# Shaping a nanobody against an oyster RhoD-like protein

The starting nanobody covers the N-terminal segment of its target, a neighboring pair of strands and the stretch of chain leading into them. That target is the Rho-related GTP-binding protein RhoD-like from Ostreidae, the oysters.

Target sequence: MKMPLSYLKCSLVGDACVGKTHLTKVFVGEKGDDEYTPTIFENYYGETICRGKPTSISIYDLPGQHDFNQMRKFALKDSNVVIICYDVQKRKSFDNVKSVWIPEIRQFLGKSVPIILVGILSSNMKHRSVSRREAIEVTSQMLIRDYFEIYGDDNVEISCLFSYIASIAKKSTKRNLSFLKRLFVK

Starting nanobody sequence: EVQLVESGGGVVQPGGSLRLSCAASGFTFSRHNMYWYRQAAGIERELIAAIFIKGNTYYVDSVKGRFTISRDNSENTMYLQMNSLRAEDTGLYYCATIIRRSGETVYEYWGQGTLVTVSS

Predicted structure:
Amino acid sequence: MKMPLSYLKCSLVGDACVGKTHLTKVFVGEKGDDEYTPTIFENYYGETICRGKPTSISIYDLPGQHDFNQMRKFALKDSNVVIICYDVQKRKSFDNVKSVWIPEIRQFLGKSVPIILVGILSSNMKHRSVSRREAIEVTSQMLIRDYFEIYGDDNVEISCLFSYIASIAKKSTKRNLSFLKRLFVK
Amino acid sequence: EVQLVESGGGVVQPGGSLRLSCAASGFTFSRHNMYWYRQAAGIERELIAAIFIKGNTYYVDSVKGRFTISRDNSENTMYLQMNSLRAEDTGLYYCATIIRRSGETVYEYWGQGTLVTVSS
Repeated sequence: MKMPLSYLKCSLVGDACVGKTHLTKVFVGEKGDDEYTPTIFENYYGETICRGKPTSISIYDLPGQHDFNQMRKFALKDSNVVIICYDVQKRKSFDNVKSVWIPEIRQFLGKSVPIILVGILSSNMKHRSVSRREAIEVTSQMLIRDYFEIYGDDNVEISCLFSYIASIAKKSTKRNLSFLKRLFVK
Repeated sequence: EVQLVESGGGVVQPGGSLRLSCAASGFTFSRHNMYWYRQAAGIERELIAAIFIKGNTYYVDSVKGRFTISRDNSENTMYLQMNSLRAEDTGLYYCATIIRRSGETVYEYWGQGTLVTVSS
């Protein structure tokens, strides 16, 4: 017996080499039948639990280079949620959140689409360039829905993050929001 | 052709235990998340447990601490160990998986179910 399943569209943006592609691959894993690879380098499928139901997420991992802004405009269309990733060790990737990514998303999608900001941590991180307090201030100032810091290879944190993202994309899962946020406080 | 076959259901007294099995074929089992659903009479199916390809799990609150989902990728089999069974656990138990087909279509596949009856 089989039934078609609806899915949510999640778009990932941010500077090149901040770890957003790696974070996506950790979430989706090697899912799929024999030798399945994403047919397009920016389109992945993952699964999470949202409101007690298995939920499929189509993840658009968009290139961060400025030359691709026209491509990003089309790929961002109809996103249910947008995730901006930056590297906590790379000040410029954070500065571009304010100067490049938020303005681009708001220009293309307006204010109704929720934006979530993710600071990517490294287990071998030597120096923190962006403080958590500074990132939280930008979240409030720029009307970003939420801010999380995660290790880019932590299965549990990434799974919880995408479960929360799915709940925001559906706009109605209030029962689990405070629990999911508590997993990421620190 | 995707096939999911549940087994191990039966009649058990409250407080008892059962172990359900789901034999899978027609897809690469180790590369797919697996789900257990429960359907009581007159109620929609509810997701009760999940096991992801990375090994992390999910449980609905009503079974947390009593049920344990597991998988054996070498046998293409998923399990549900059910302990401390209650009357409200009575129902038809389905295994399921989600498979992406070419052309961007995503399907959820289901078995026929195995009946668990907890007699009061």

Residues are numbered sequentially along each chain, without an antibody numbering scheme. The binder's third recognition loop, CDR3, and the adjoining Trp110 form backbone hydrogen bonds with target Met1, Met3 and Leu5. CDR1 hydrogen-bonds to target Glu47, and CDR2 rests against target Ile49.

All structures here are computed, and the effect of each substitution is inferred from those predictions rather than measured. Each round starts from the best design so far, called the parent sequence, and is compared with it.

## CDR3 and the target's N-terminal segment

Round 1 changes binder Arg100 to Ser and Val106 to Asp. With these substitutions, the design likely ranks far below the parent sequence as a binder. In the parent, Arg100 hydrogen-bonds to target Tyr36 and lies against Tyr45, while binder Val106 touches target Leu5 and Tyr45. The variant cannot be placed reliably on the target. Shortening the arginine and putting a charge beside a leucine could both be costly, but their effects cannot be separated.

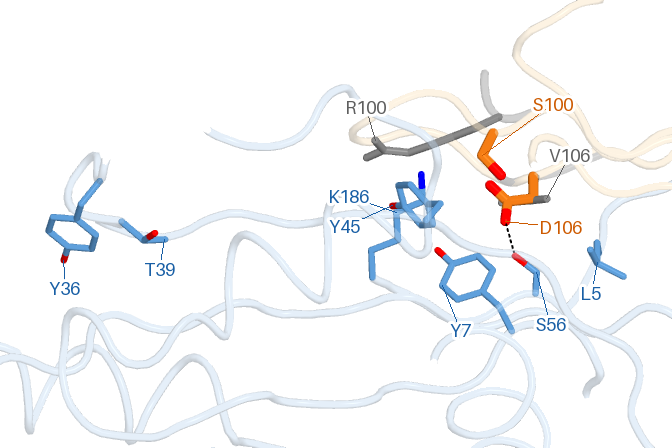
Binder Arg100 to Ser and Val106 to Asp near target Leu5, Tyr36 and Tyr45, with old side chains gray, new ones orange and target residues blue. In every panel, a dashed line is a polar contact in that particular model; the text counts only contacts that most of the models share.

In round 2, the binder substitutions Ile53 to Val and Tyr107 to Val are predicted to compromise affinity severely. Ile53 originally touches target Lys31, and binder Tyr107 lies against target Lys2 and Pro4. Both replacements are smaller, so lost packing is a plausible cause, though no dependable model of the new complex emerges to confirm it.

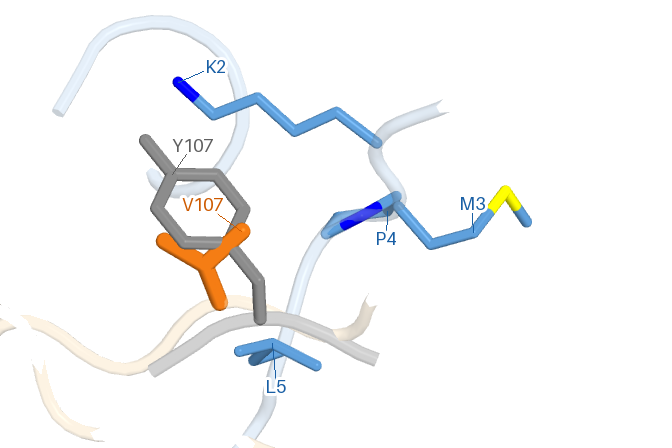
Binder Tyr107 to Val beside target Lys2, Met3, Pro4 and Leu5.

Round 3 brings binder Glu108 to Gln, probably a far looser binder than the parent sequence according to the prediction. Glu108 bonds to target Met3 through its backbone, which glutamine could do equally well. The variant's position on the target is uncertain, and the contacts do not explain the loss. The starting design remains the parent.

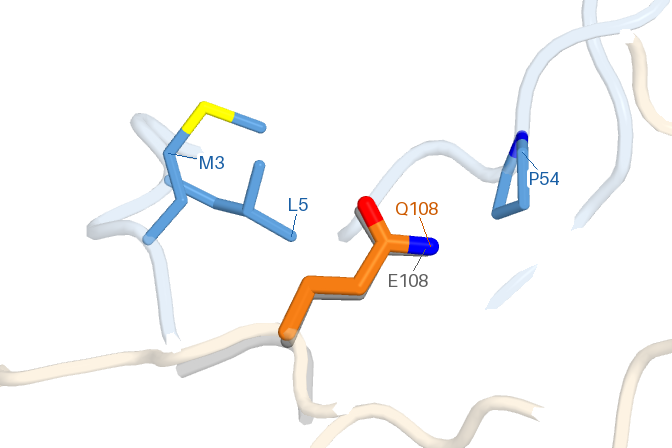
Binder Glu108 to Gln with target Met3, Leu5 and Pro54.

## CDR2 and its neighbors

Round 4 changes binder Thr57 to Leu. The resulting complex is predicted to be far tighter than with the parent sequence. Thr57 has no lasting contact with the target, whereas Leu57 forms a backbone hydrogen bond with target Val185, near the C-terminus. Binder Phe52 now meets target Phe184, and binder Lys54 bonds to target Asn155 and Ser159. Meanwhile, contacts from binder Arg31, Ile53 and Ile98 to target Lys31 and Gly32 fall away.

Because the new bond at position 57 joins two backbones, leucine probably acts indirectly, favoring an arrangement in which the target's tail lies along CDR2. Leu57 is carried forward.

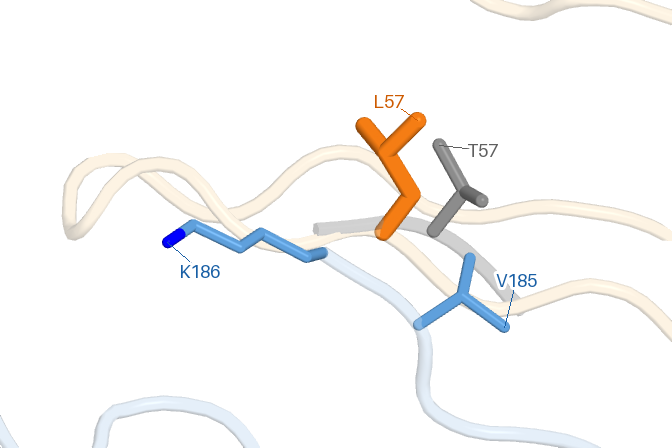
Binder Thr57 to Leu beside target Val185 and Lys186.

The bottom line on round 5, binder Asn56 to Leu, is that predicted binding is essentially unaffected. Asparagine touches target Asn155 and hydrogen-bonds to Ser159, while leucine instead leans on target Val156, Phe184 and Val185. The exchange of a polar bond for nonpolar packing appears roughly even, and the parent keeps Asn56.

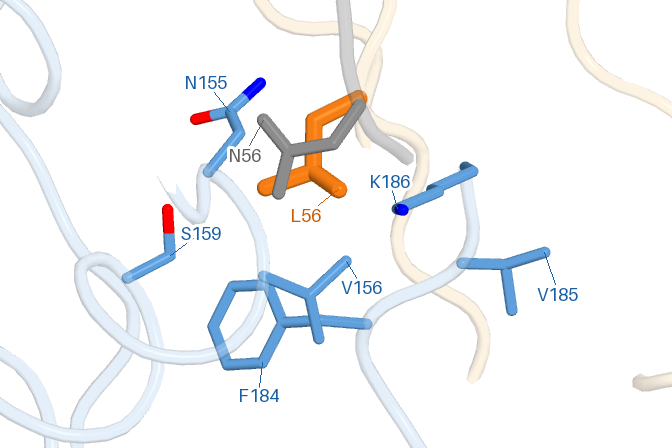
Binder Asn56 to Leu among target Asn155, Val156, Ser159, Phe184 and Val185.

Looking at round 6, binder Leu57 to Met, the computed binding verdict is unfavorable. Methionine keeps the backbone bond to target Val185 and adds packing against that residue. Elsewhere, however, hydrogen bonds disappear between binder Lys54 and target Ser159, and between binder Arg100 and target Tyr45. A local gain may be outweighed by distant losses, so it pays to inspect the whole interface. Leu57 stays.

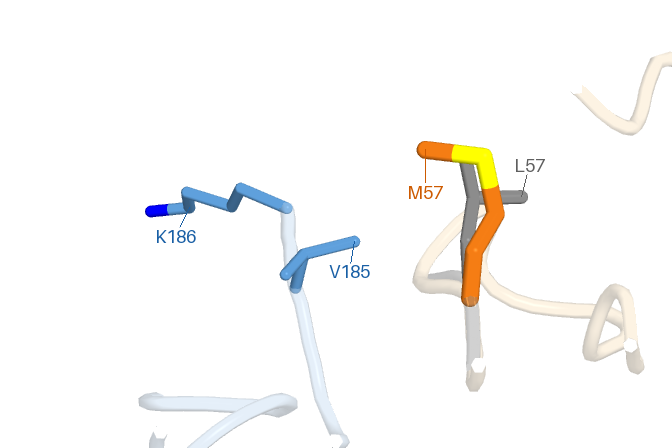
Binder Leu57 to Met next to target Val185 and Lys186.

Round 7 changes binder Tyr59 to Pro and Arg100 to Gly. With this pair, the binder is expected to rank far below the parent sequence. Tyr59 bonds to the backbone of target Leu183 and touches Val185. Proline, which has no amide hydrogen to donate, keeps neither contact, and binder Leu57 also loses its bond to the tail. Gly100 only grazes target Tyr45, where arginine both packed and hydrogen-bonded. Broken backbone pairing is a reasonable suspect, but either change may contribute, and both are dropped.

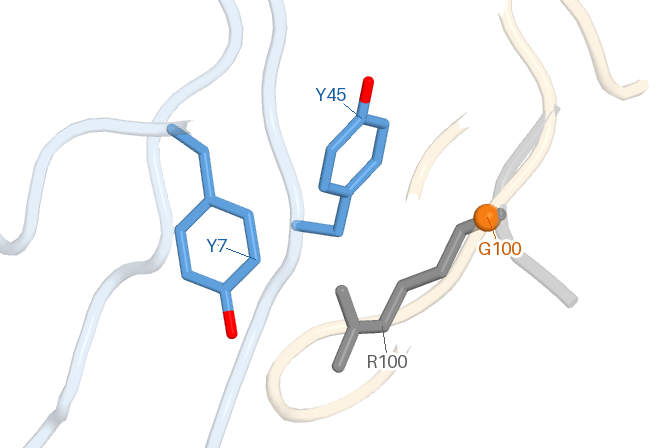
Binder Arg100 to Gly near target Tyr7 and Tyr45.

## The strands bearing target Glu47 and Pro54

In round 8, the binder substitutions Asn33 to Asp and Ile98 to Leu sharply compromise predicted affinity. Asn33 hydrogen-bonds to target Glu47, and binder Ile98 sits against target Leu5 and Glu47. The variant has no trustworthy bound arrangement. Aspartate would put one negative charge beside another, which suggests repulsion, although leucine's different branching may also matter. Neither is kept.

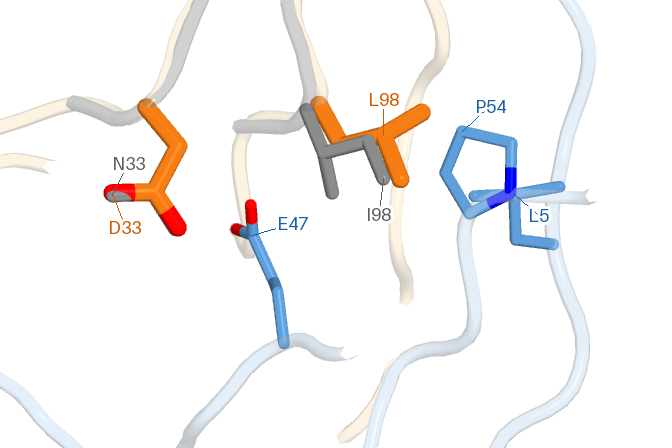
Binder Asn33 to Asp and Ile98 to Leu, laid onto the parent's pose, with target Leu5, Glu47 and Pro54.

Round 9 brings binder Tyr35 to Ser, modelled as probably much looser than the parent sequence. Tyrosine does two jobs here, hydrogen-bonding to target Glu47 while covering target Ile49 and Pro54. Serine retains a hydroxyl but lacks the ring and its reach, which may be why no convincing complex forms in the prediction. Tyr35 stays.

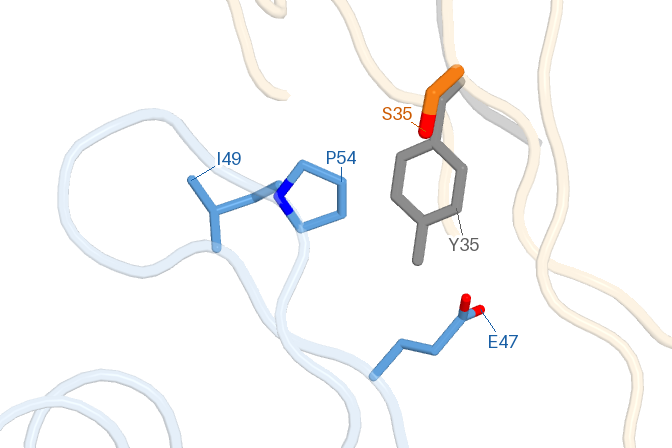
Binder Tyr35 to Ser facing target Glu47, Ile49 and Pro54.

## The CDR2 and CDR3 flanks

Round 10 changes binder Leu57 to Asn and Tyr109 to Trp. The complex bearing both is expected to be looser than with the parent sequence. Trp109 touches target Lys2 just as tyrosine does, but binder Asn57 loses the backbone bond to target Val185. Binder Phe52 and Tyr58 also lose packing against the tail, despite new CDR2 contacts with target Thr48 and Phe27. The pattern points toward position 57 without isolating it, and the parent is unchanged.

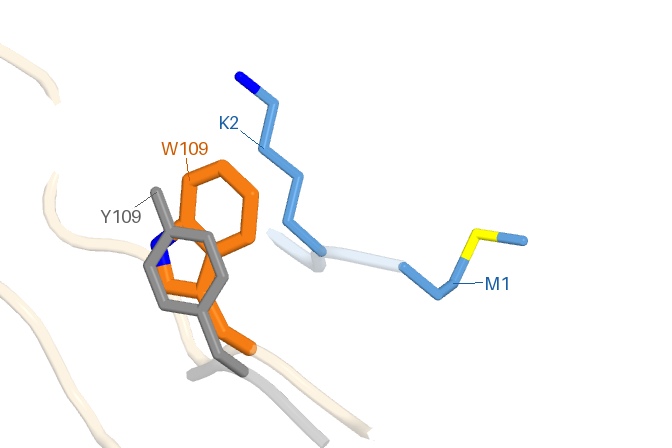
Binder Tyr109 to Trp beside target Met1 and Lys2.

The bottom line on round 11, binder Asn56 to Val and Val106 to Leu, is improved predicted binding. Val56 gives up the hydrogen bond to target Ser159 and nestles against Asn155, Val156 and Phe184. Binder Leu106 keeps its backbone bond and packing with target Leu5 and also reaches Tyr7. Elsewhere, binder Phe52 gains target Glu47 and Thr48, and binder Lys54 bonds to the backbone of target Phe27, while binder Arg100 loses its bond to target Tyr45. Better nonpolar fit on either flank could account for the gain, and both substitutions are carried forward.

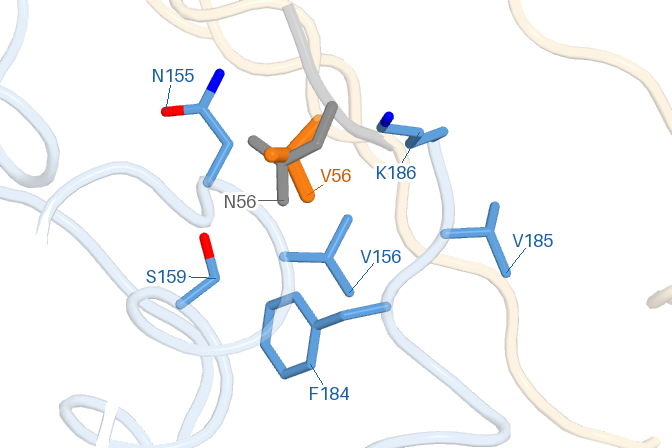
Binder Asn56 to Val among target Asn155, Val156, Ser159 and Phe184.

Looking at round 12, binder Val56 to Glu, the predicted binding verdict is unfavorable. Glutamate restores a hydrogen bond to target Ser159 but gives up valine's packing against Asn155, Val156 and Phe184. Since neutral asparagine and leucine fare alike here, the trouble may be a full charge in a partly nonpolar site. Val56 stays.

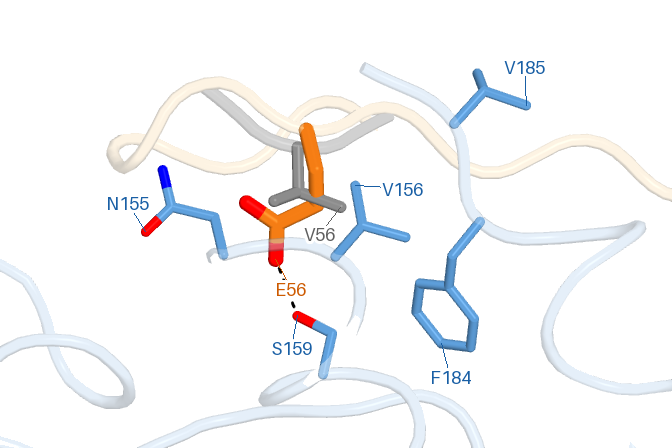
Binder Val56 to Glu with target Asn155, Val156, Ser159 and Phe184.

Round 13 tries binder Glu108 to Gln in the current background. With it, the binder likely ranks below the parent sequence in computed binding. The backbone bond to target Met3 and the contact with Leu5 both persist, and only the packing of binder Trp110 against target Lys2 is lost. The direction matches round 3, with a smaller penalty, and the contacts again explain little. Glu108 is retained.

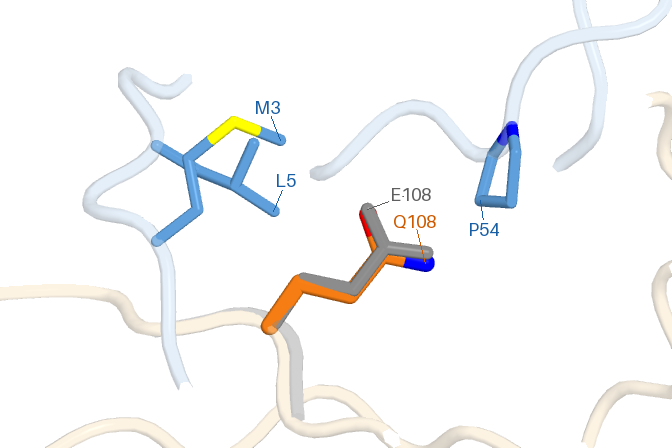
Binder Glu108 to Gln beside target Met3, Leu5 and Pro54.

In round 14, the binder substitutions Ala50 to Leu and Glu108 to Trp are expected to compromise affinity greatly. Ala50 only brushes target Ile49, and binder Glu108 lies along target Met3 and Leu5. Both replacements add bulk, and the variant cannot be positioned with confidence. Crowding at either site is possible, since a light contact need not mean there is room to fill. Both are discarded.

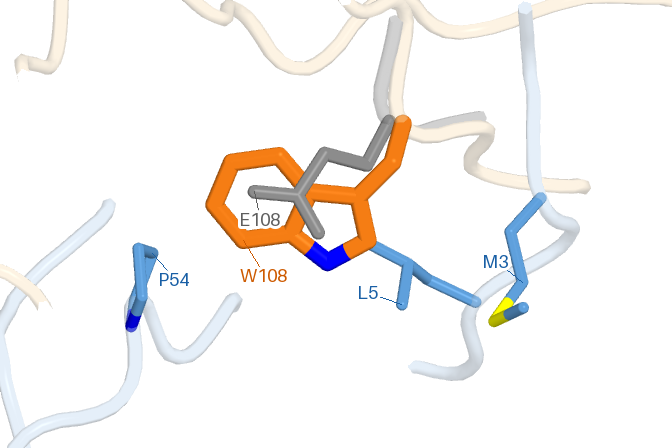
Binder Glu108 to Trp, laid onto the parent's pose, with target Met3, Leu5 and Pro54.

Round 15 brings binder Lys54 to Asn, modelled as probably tighter than the parent sequence. Asparagine preserves the hydrogen bonds to target Phe27, Asn155 and Ser159 and adds one to the backbone of target Val26. Packing also appears between binder Ile53 and target Val28, binder Val56 and target Ser159, and binder Asn33 and target Glu47. A short amide that both donates and accepts hydrogen bonds may let the loop settle closer than a long, flexible lysine does. Asn54 is carried forward.

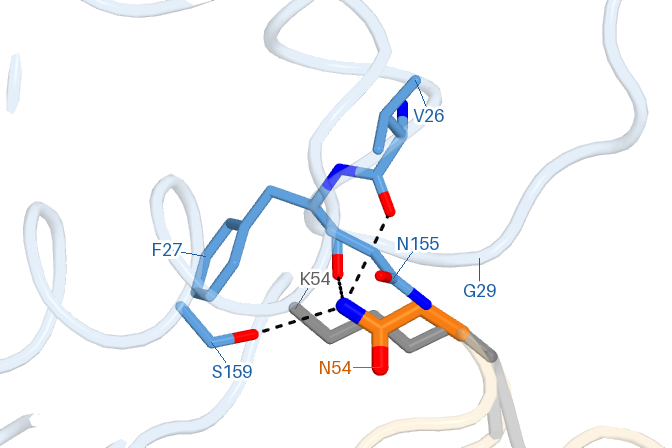
Binder Lys54 to Asn among target Val26, Phe27, Asn155 and Ser159.

Round 16 changes binder Glu108 to Leu. The complex is predicted to be about as tight as with the parent sequence. Leucine keeps the backbone bond to target Met3 and the packing against Leu5. The negative charge therefore seems dispensable, and its loss alone cannot explain why glutamine fares poorly. The parent keeps Glu108.

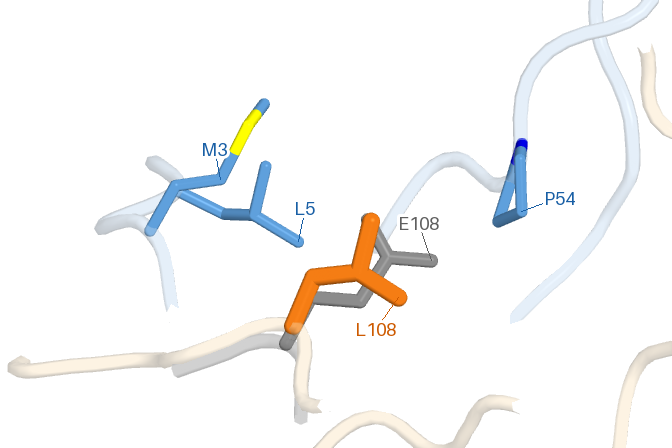
Binder Glu108 to Leu near target Met3, Leu5 and Pro54.

## The whole interface

The best design combines Lys54 to Asn, Asn56 to Val, Thr57 to Leu and Val106 to Leu. Its interface is modelled with confidence, and it is predicted to bind far better than the starting nanobody.

Final sequence: EVQLVESGGGVVQPGGSLRLSCAASGFTFSRHNMYWYRQAAGIERELIAAIFINGVLYYVDSVKGRFTISRDNSENTMYLQMNSLRAEDTGLYYCATIIRRSGETLYEYWGQGTLVTVSS

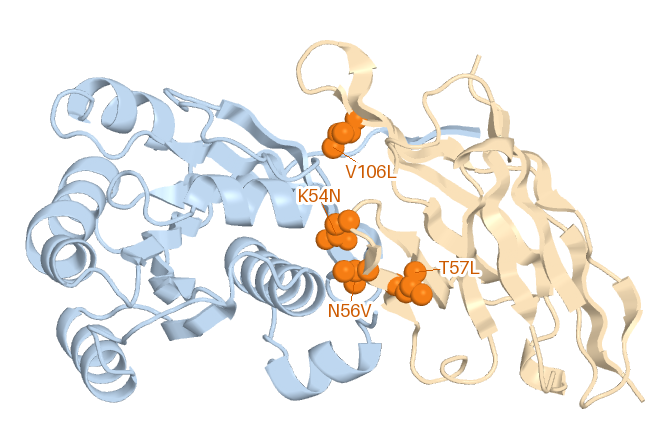
The final complex, with the target pale blue, the binder pale orange and the side chains that differ from the start as orange spheres.

The predictions favor a binder that pairs its backbone with both ends of the target. Binder positions 106, 108 and 110 hold target Leu5, Met3 and Met1, while binder positions 57 and 59 hold target Val185 and Leu183. Leucine is the best residue tried at 57, and a compact amide is preferred to lysine at 54. Nonpolar Val56 and Leu106 are favored as a pair, and position 108 accepts glutamate or leucine. Between the flanks, the models favor keeping neutral Asn33 and aromatic Tyr35 against target Glu47, with binder Phe52 and Tyr58 covering target Ile49 and Phe184.

The predictions disfavor serine at binder position 35, glutamate at 56, methionine at 57 and glutamine at 108. Less certainly, because these changes come only in pairs, they also argue against acids at 33 and 106, asparagine at 57, proline at 59, smaller side chains at 53, 100 and 107, and added bulk at 50 and 108.